# A helical minibinder against a 2'-5' RNA ligase family protein

A tryptophan presented on a β-strand was the most distinctive residue of the site examined on this target, a 2'-5' RNA ligase family protein from Bacteroidota. All structures and binding outcomes described here were computed, and none was measured in an assay.

Target sequence: MNNAATHSMFYIAVLCPPEIDNKIQAHKVWMRERFACTVAMKSPAHITLIPPFWLANEREQILINTLHSLNTSVQSFTIQLKNFSHFSNKVIFAAVEENHVLGSLRKATEDHFITVFHDSIKPDDRPFHPHVTIANRDIKPGDFNKAWAHFEKLDYEQSFPASKISLLKLSPAKWNVIAEQTF

Starting binder: SAFKREAKQLAAAVRASDDEAVLEQLYARLNRFIERASKNVFGGLTEDDIFEVEDARARAMRKIKRLQQ

Computed backbone of the complex, before any changes:
């Protein structure tokens, strides 16, 4: 195929550490095995700061440099996960307890990237609802109630220190971390 | 919007086709669609629409590769 893609999809996130990632991936496997949900399997466990956007491949290095120039007053802080929730019948996730510092980090990150990429990243004026996705928009219409009944009854509580922001790029198989920045 | 209608049409066409030549044309159209949409700050596409387009592009590539094996 000679008409090569000129644009890739990226997102920016705080990744969960290995212990939490392992638990979240097990839940994603459960959803894949029972309901054929595969979209969330392509990512590590994460909390999104800037949702997916397209960018010309020739600007990828500028994107990486922009991440490395992020300078925020936010210090390392603790993120708390508690139980599961959902957005409509489309997304099942581990819930993030209210966290003002995470909200400040999201806003600072968004503002920083929009300064350079205002044509490709738009401001998100919706309220910030941080979450760790288990199933993402590929739950068949008849499957949601069965899937949610499973998660609704589970008790889950874990916390982790957040100290870096990661940039991810979509390949045919999965989302790959291509750069990180400690804050 | 016109972008949203085009995205849905392309995704449906990729799902419906097992013809290599048709899939190669659809893959090229998806790449040009993404290029046009990205220059116009999404053209009114939602996050759902963007994922549908990317899934269609990946599916077209997988189908083409199977047919060329």
């Amino acid at each position: 195929m000679n008409n090569a893609a000129t644009h890739s999809m990226f997102y920016i996130a705080v990744l969960c550490p290995p212990e939490i990632d392992n638990k979240i991936q097990a839940h994603k496997v459960w959803m894949r095995e029972r309901f054929a949900c595969t979209v969330a399997m392509k990512s590590p466990a994460h909390i999104t700061l800037i949702p997916p956007f397209w960018l010309a491949n020739e600007r990828e290095q500028i994107l990486i440099n922009t991440l490395h120039s992020l300078n925020t007053s936010v210090q390392s802080f603790t993120i708390q996960l508690k139980n599961f929730s959902h957005f409509s019948n489309k997304v099942i996730f581990a819930a993030v307890e209210e966290n003002h510092v995470l909200g400040s980090l999201r806003k600072a990150t968004e503002d920083h990237f929009i300064t350079v990429f205002h044509d490709s990243i738009k401001p998100d004026d919706r309220p910030f609802h941080p979450h760790v996705t288990i199933a993402n928009r590929d739950i068949k219409p008849g499957d949601f109630n069965k899937a949610w009944a499973h998660f609704e009854k589970l008790d889950y509580e874990q916390s982790f220190p957040a100290s870096k922001i990661s940039l991810l790029k979509l390949s045919p198989a999965k989302w790959n971390v291509i750069a990180e920045q400690t804050f | 919007s016109a972008f949203k209608r085009e995205a849905k049409q392309l995704a449906a066409a990729v799902r419906a086709s097992d013809d290599e030549a048709v899939l190669e044309q659809l893959y090229a159209r998806l790449n040009r669609f993404i290029e046009r949409a990205s220059k116009n700050v999404f053209g009114g596409l939602t996050e759902d629409d963007i994922f549908e387009v990317e899934d269609a592009r990946a599916r077209a590539m997988r189908k083409i590769k199977r047919l060329q094996q």

In the starting model, binder I34, A37, L45, I50, V53 and E54 surrounded that tryptophan, target W54. Binder helix 2 also ran along the target's N-terminal segment to H7, the following loop met target D119, S120 and K122, and helix 3 reached target M9, P52, K90 and R137. A script chose the substitutions. Each mutant was built from, and compared with, the best design so far, termed the template.

## Helix 2 and the adjoining loop

N31Y, F33W, F42Y and M61V together seemed to diminish predicted affinity greatly. In the template, binder N31 hydrogen-bonded to the backbone of target N3 and binder F42 rested on target S120, while binder F33 and M61 made no lasting contact. The mutant could not be placed reliably on the target, and no single substitution could be blamed.

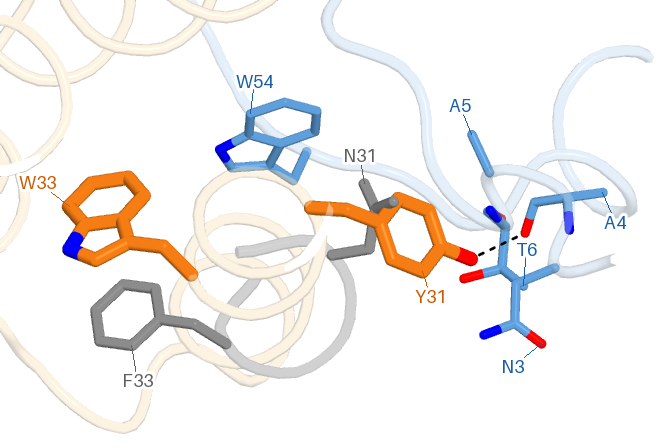
Binder N31Y and F33W near target N3, A5 and W54, with old side chains in gray, new ones in orange and target residues in blue. These views use one predicted model apiece and draw its polar contacts as dashes; the description keeps to bonds found in a majority of the models.

The complex bearing A28I, N31I, E47Q and D48S was likely much looser than the template's, and its modelled geometry was uncertain. Binder A28 and N31 had contacted target N3, binder E47 had grazed target P51 and P52, and binder D48 had formed salt bridges with target K90 and R137. Removing a negative charge opposite that basic pair may have contributed.

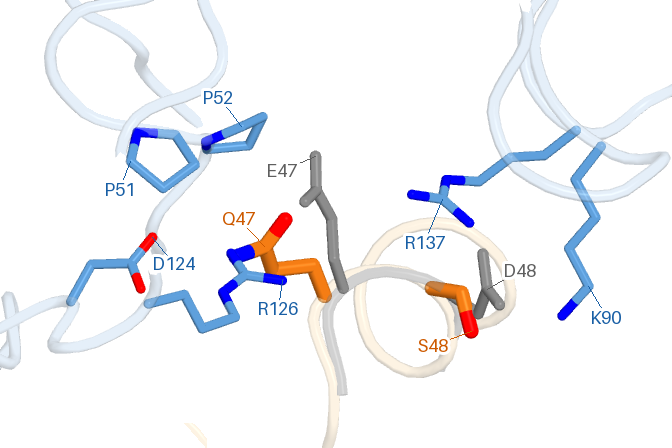
Binder E47Q and D48S, superposed on the template's pose, with target P51, P52, K90 and R137.

When V41A was applied, binding was expected to persist essentially unchanged. Binder V41 had leaned on target D119 and K122. Alanine still touched K122 and made a main-chain hydrogen bond with D119, while binder E47 gained a salt bridge to target R126. The valine's extra bulk thus appeared dispensable, but the template was kept.

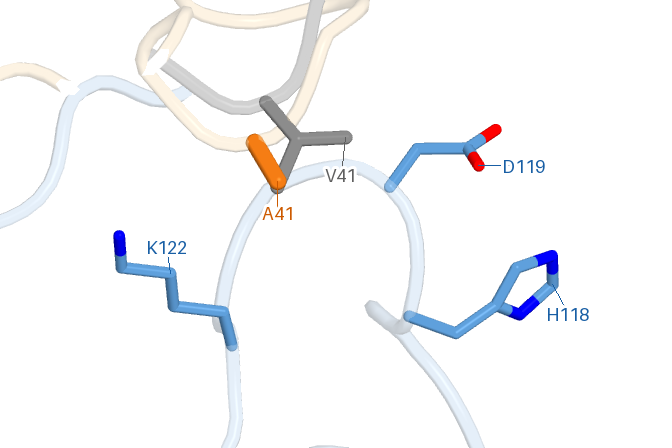
Binder V41A with target H118, D119 and K122.

## Around target W54 and the N-terminal segment

V53L seemed to diminish modelled affinity. Leucine lay against target W54 as valine had, and binder S38 and N40 gained contacts. However, binder I34, V41 and L45 lost their packing against target H7, D119 and W54, respectively. The longer side chain may have shifted the binder around the indole ring.

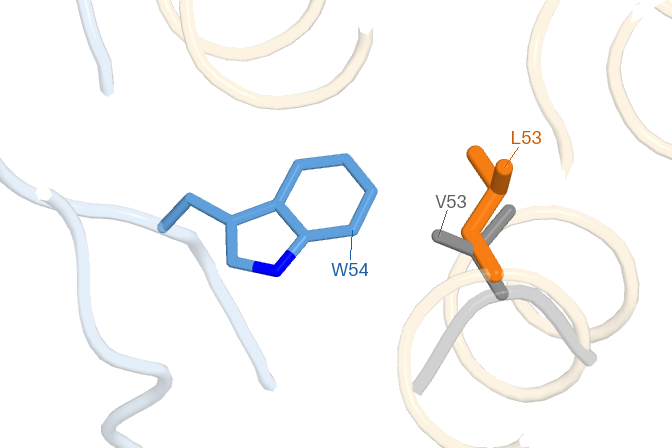
Binder V53L with target W54.

The complex with the I34N mutant was predicted to be far looser than that with the template. Binder I34 had lain against both target H7 and W54, whereas the mutant adopted no dependable binding mode. A polar amide, which is costly to strip of water, was probably a poor replacement for a hydrocarbon side chain beside these rings.

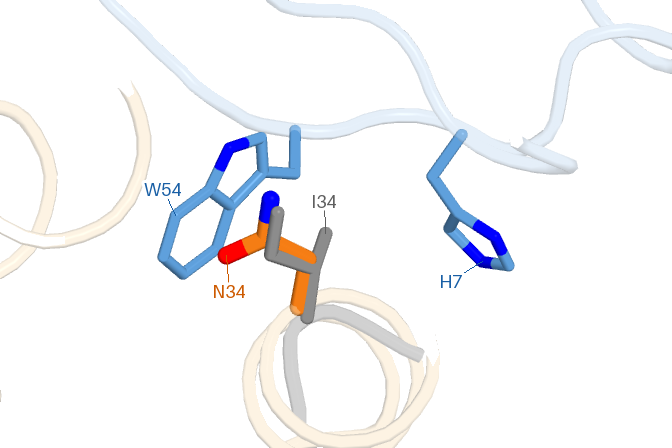
Binder I34N, superposed on the template's pose, with target H7 and W54.

When N31I was applied alone, the interaction was expected to weaken. Isoleucine still touched target A5 but could not reproduce the asparagine's hydrogen bond to the backbone of target N3. Binder A28 also left N3, and binder R57 lost its bond to the backbone of target H7. The amide may therefore have helped hold the target's N-terminal segment in place.

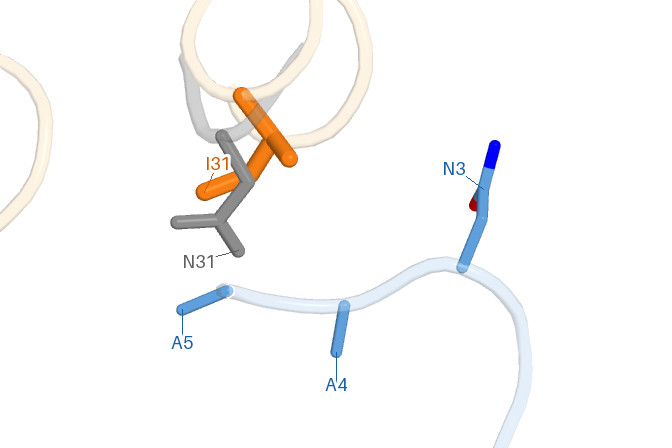
Binder N31I with target N3, A4 and A5.

## Helix 3 and the neighboring face of helix 2

A11P with I50L seemed to enhance predicted affinity, and this mutant became the template. Binder position 11, in helix 1, had no stable target contact before or after. Binder I50 had touched target M9 and W54, and leucine retained the W54 contact. Binder S38 newly met target W54 and formed a backbone hydrogen bond with target S120. Leucine's different branching may have let helix 2 settle closer, although the two substitutions were not separated.

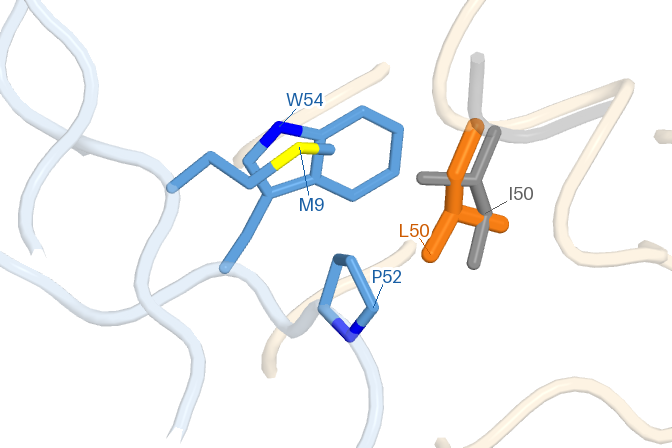
Binder I50L with target M9, P52 and W54.

The modelled complex bearing V53W was likely far looser than that of the new template. Tryptophan contacted target W54 just as valine had, so the contacts alone did not explain the loss. Taken with V53L, the result suggested limited room at binder position 53, with a penalty that grew with side-chain size.

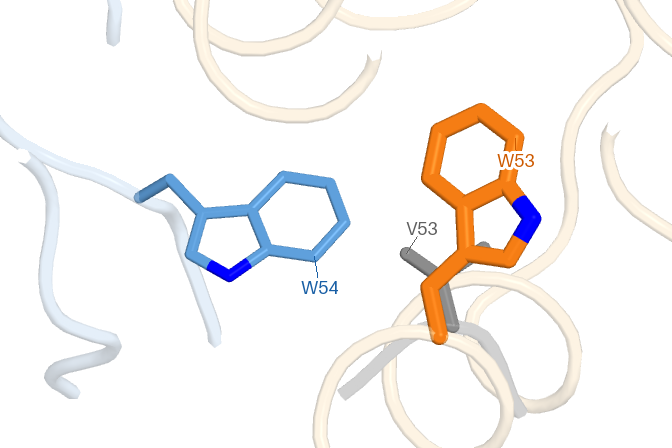
Binder V53W with target W54.

When A7L and F51S were applied, binding was predicted to weaken. Binder position 7 remained outside the interface. Binder F51 had covered target M9 and P52, but serine held neither, and binder S38 lost its backbone hydrogen bond with target S120. Uncovering this nonpolar patch was the more plausible cause, though not an isolated one.

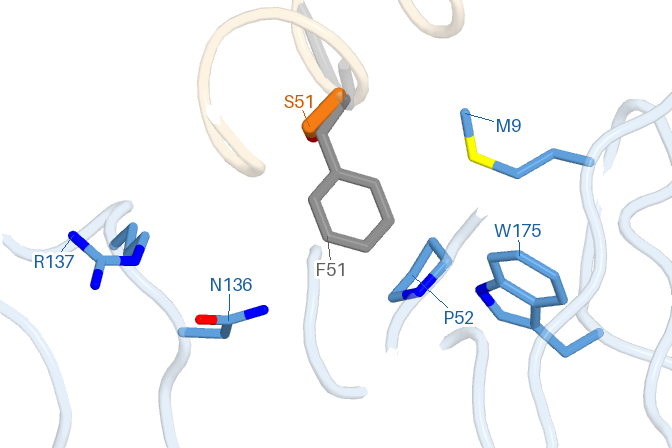
Binder F51S with target M9, P52, R137 and W175.

S38D with D55L seemed to diminish computed affinity sharply. Binder D38 hydrogen-bonded to target H7 and S120 but lacked the serine's contact with target W54, while binder position 55 only brushed target K42 in either form. Binder F51 moved from target M9 and P52 to target V39. A larger, charged residue at position 38 may have displaced the binder even while preserving local hydrogen bonding.

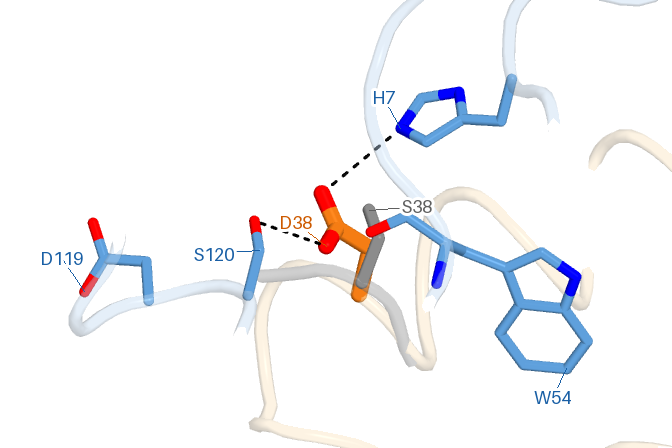
Binder S38D with target H7, W54, D119 and S120.

## The connecting loop and the interface rim

The complex bearing Q9S, E24Q, V41A and R59E was predicted to be tighter than the template's, and all four substitutions were carried forward. Binder E24 had scarcely reached target N3, whereas glutamine, whose amide can both donate and accept, hydrogen-bonded to it. Binder A41 kept the main-chain bond to target D119 and the contact with target K122. Binder positions 9 and 59 had no persistent target partner. Because V41A had been neutral on an earlier template, E24Q was a plausible contributor, but it was never tested alone.

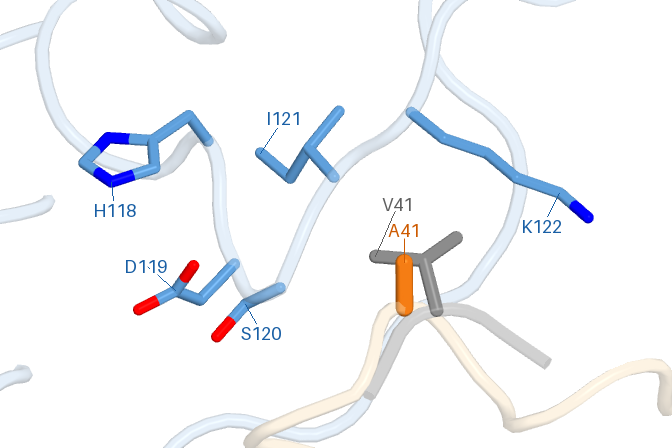
Binder V41A with target D119, S120, I121 and K122.

When G43N was applied, association with the target was expected to strengthen, and the mutant became the template. Neither residue at binder position 43 held a target contact, so the effect appeared indirect. Binder N40 gained a main-chain hydrogen bond with target D119, and binder A41 and F33 reached target S120 and W54, respectively, although binder F42 left target F53. Replacing a flexible glycine may have favored a loop shape that matched the target's backbone.

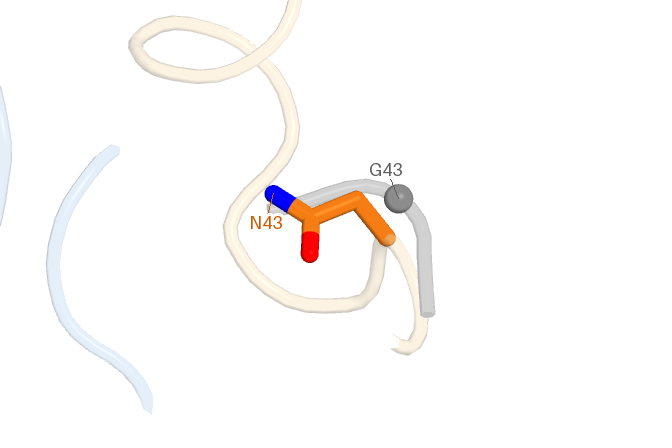
Binder G43N, with no target residue near enough to be drawn.

E35S with E47V seemed to diminish predicted affinity. Binder E35 and E47 had rested on target H7 and P52, respectively, and their shorter replacements only skimmed those residues. Binder F33 also parted from target W54, and binder A41 from target S120 and I121. The glutamates may have been useful for their reach, since their methylene groups can pack against rings.

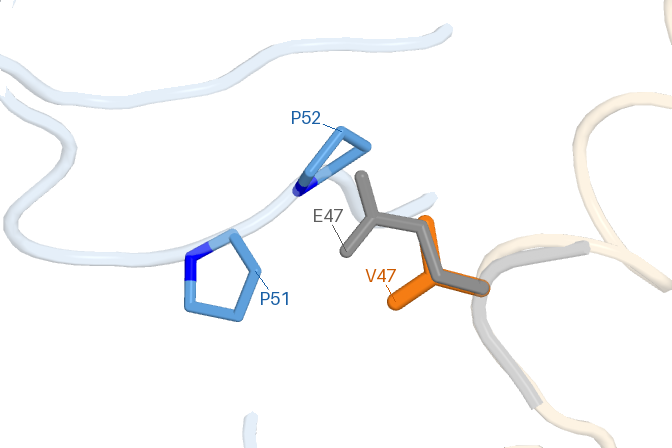
Binder E47V with target P51 and P52.

## The surfaces facing target H7 and P52

The complex bearing I34F, E35Q, S38Y and R57L was likely far looser than the template's, and no reliable arrangement was predicted for it. Each original binder residue had engaged target H7: I34 and E35 by packing, S38 and R57 by hydrogen bonding. The new aromatic rings may have crowded this region, and leucine could not replace the arginine's bond to the target backbone.

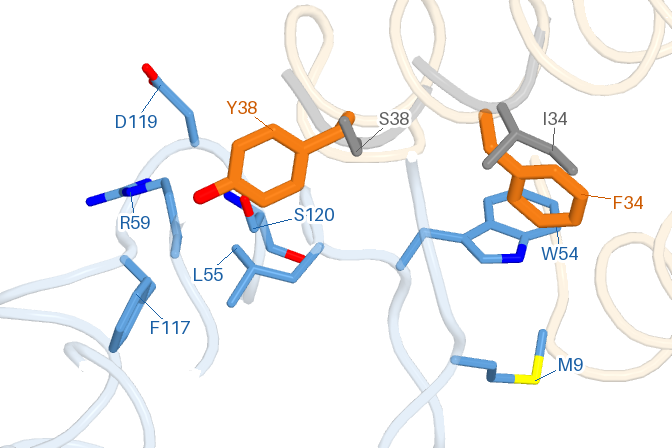
Binder S38Y and I34F, superposed on the template's pose, with target M9, W54, L55 and S120.

When Y27S and F51R were applied, binding was expected to weaken severely. In the template, binder Y27 lay against target N3, and binder F51 against target M9, P52, R137 and W175. The mutant's position on the target was unresolved. Both aromatic rings were lost, and arginine would have brought positive charge into a largely nonpolar patch beside target R137, either of which could have mattered.

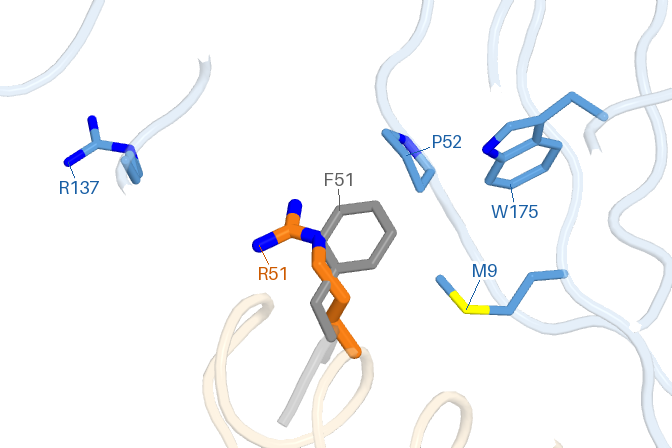
Binder F51R with target M9, P52, R137 and W175.

S38H with E47Y seemed to diminish modelled affinity greatly. Binder H38 hydrogen-bonded to target H7 and S120 but, unlike serine, did not touch target W54. Binder position 47 exchanged target P52 for P51. Binder N40 and A41 lost their main-chain bonds to target D119, and binder F33 left target W54. Extra bulk at position 38 may have pushed the loop away, although a role for the tyrosine could not be excluded.

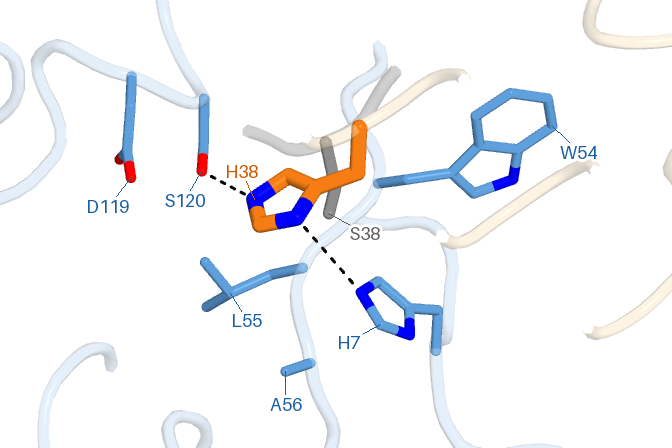
Binder S38H with target H7, W54, D119 and S120.

## The interface as a whole

The best design was the template obtained with G43N, which carried Q9S, A11P, E24Q, V41A, G43N, I50L and R59E. It was predicted to bind far better than the starting binder, and its interface was modelled with confidence.

Final binder: SAFKREAKSLPAAVRASDDEAVLQQLYARLNRFIERASKNAFNGLTEDDLFEVEDARAEAMRKIKRLQQ

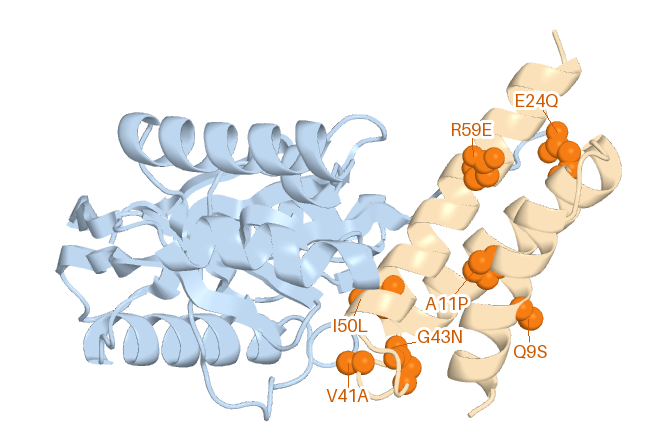
The final complex, with the target in pale blue, the binder in pale orange and side chains that differ from the start as orange spheres.

Overall, the predictions favored a close-fitting nonpolar collar around target W54, formed by binder F33, I34, A37, L50 and V53 and supplemented by a hydrogen bond from binder E54. Single substitutions supported a hydrophobic residue at binder position 34 and a compact one at 53. They also favored asparagine at 43, and at 31 in the starting binder, although N31 was not among the final contacts.

Combined substitutions pointed less directly to a small serine at binder position 38, between target H7, W54 and S120, and to an aromatic ring at 51, over target M9, P52 and W175. The favored design also had long side chains at 35 and 47, hydrogen bonds from binder Q24 and R57 to target N3 and H7, and salt bridges from binder D48 and D55 to target K90 and R137. Its loop paired with the backbone of target D119 through binder N40 and A41. The predictions argued against adding bulk at binder position 53 or polarity at 34 and, more tentatively, against enlarging S38, neutralizing D48 or replacing F51 with a small or positively charged residue.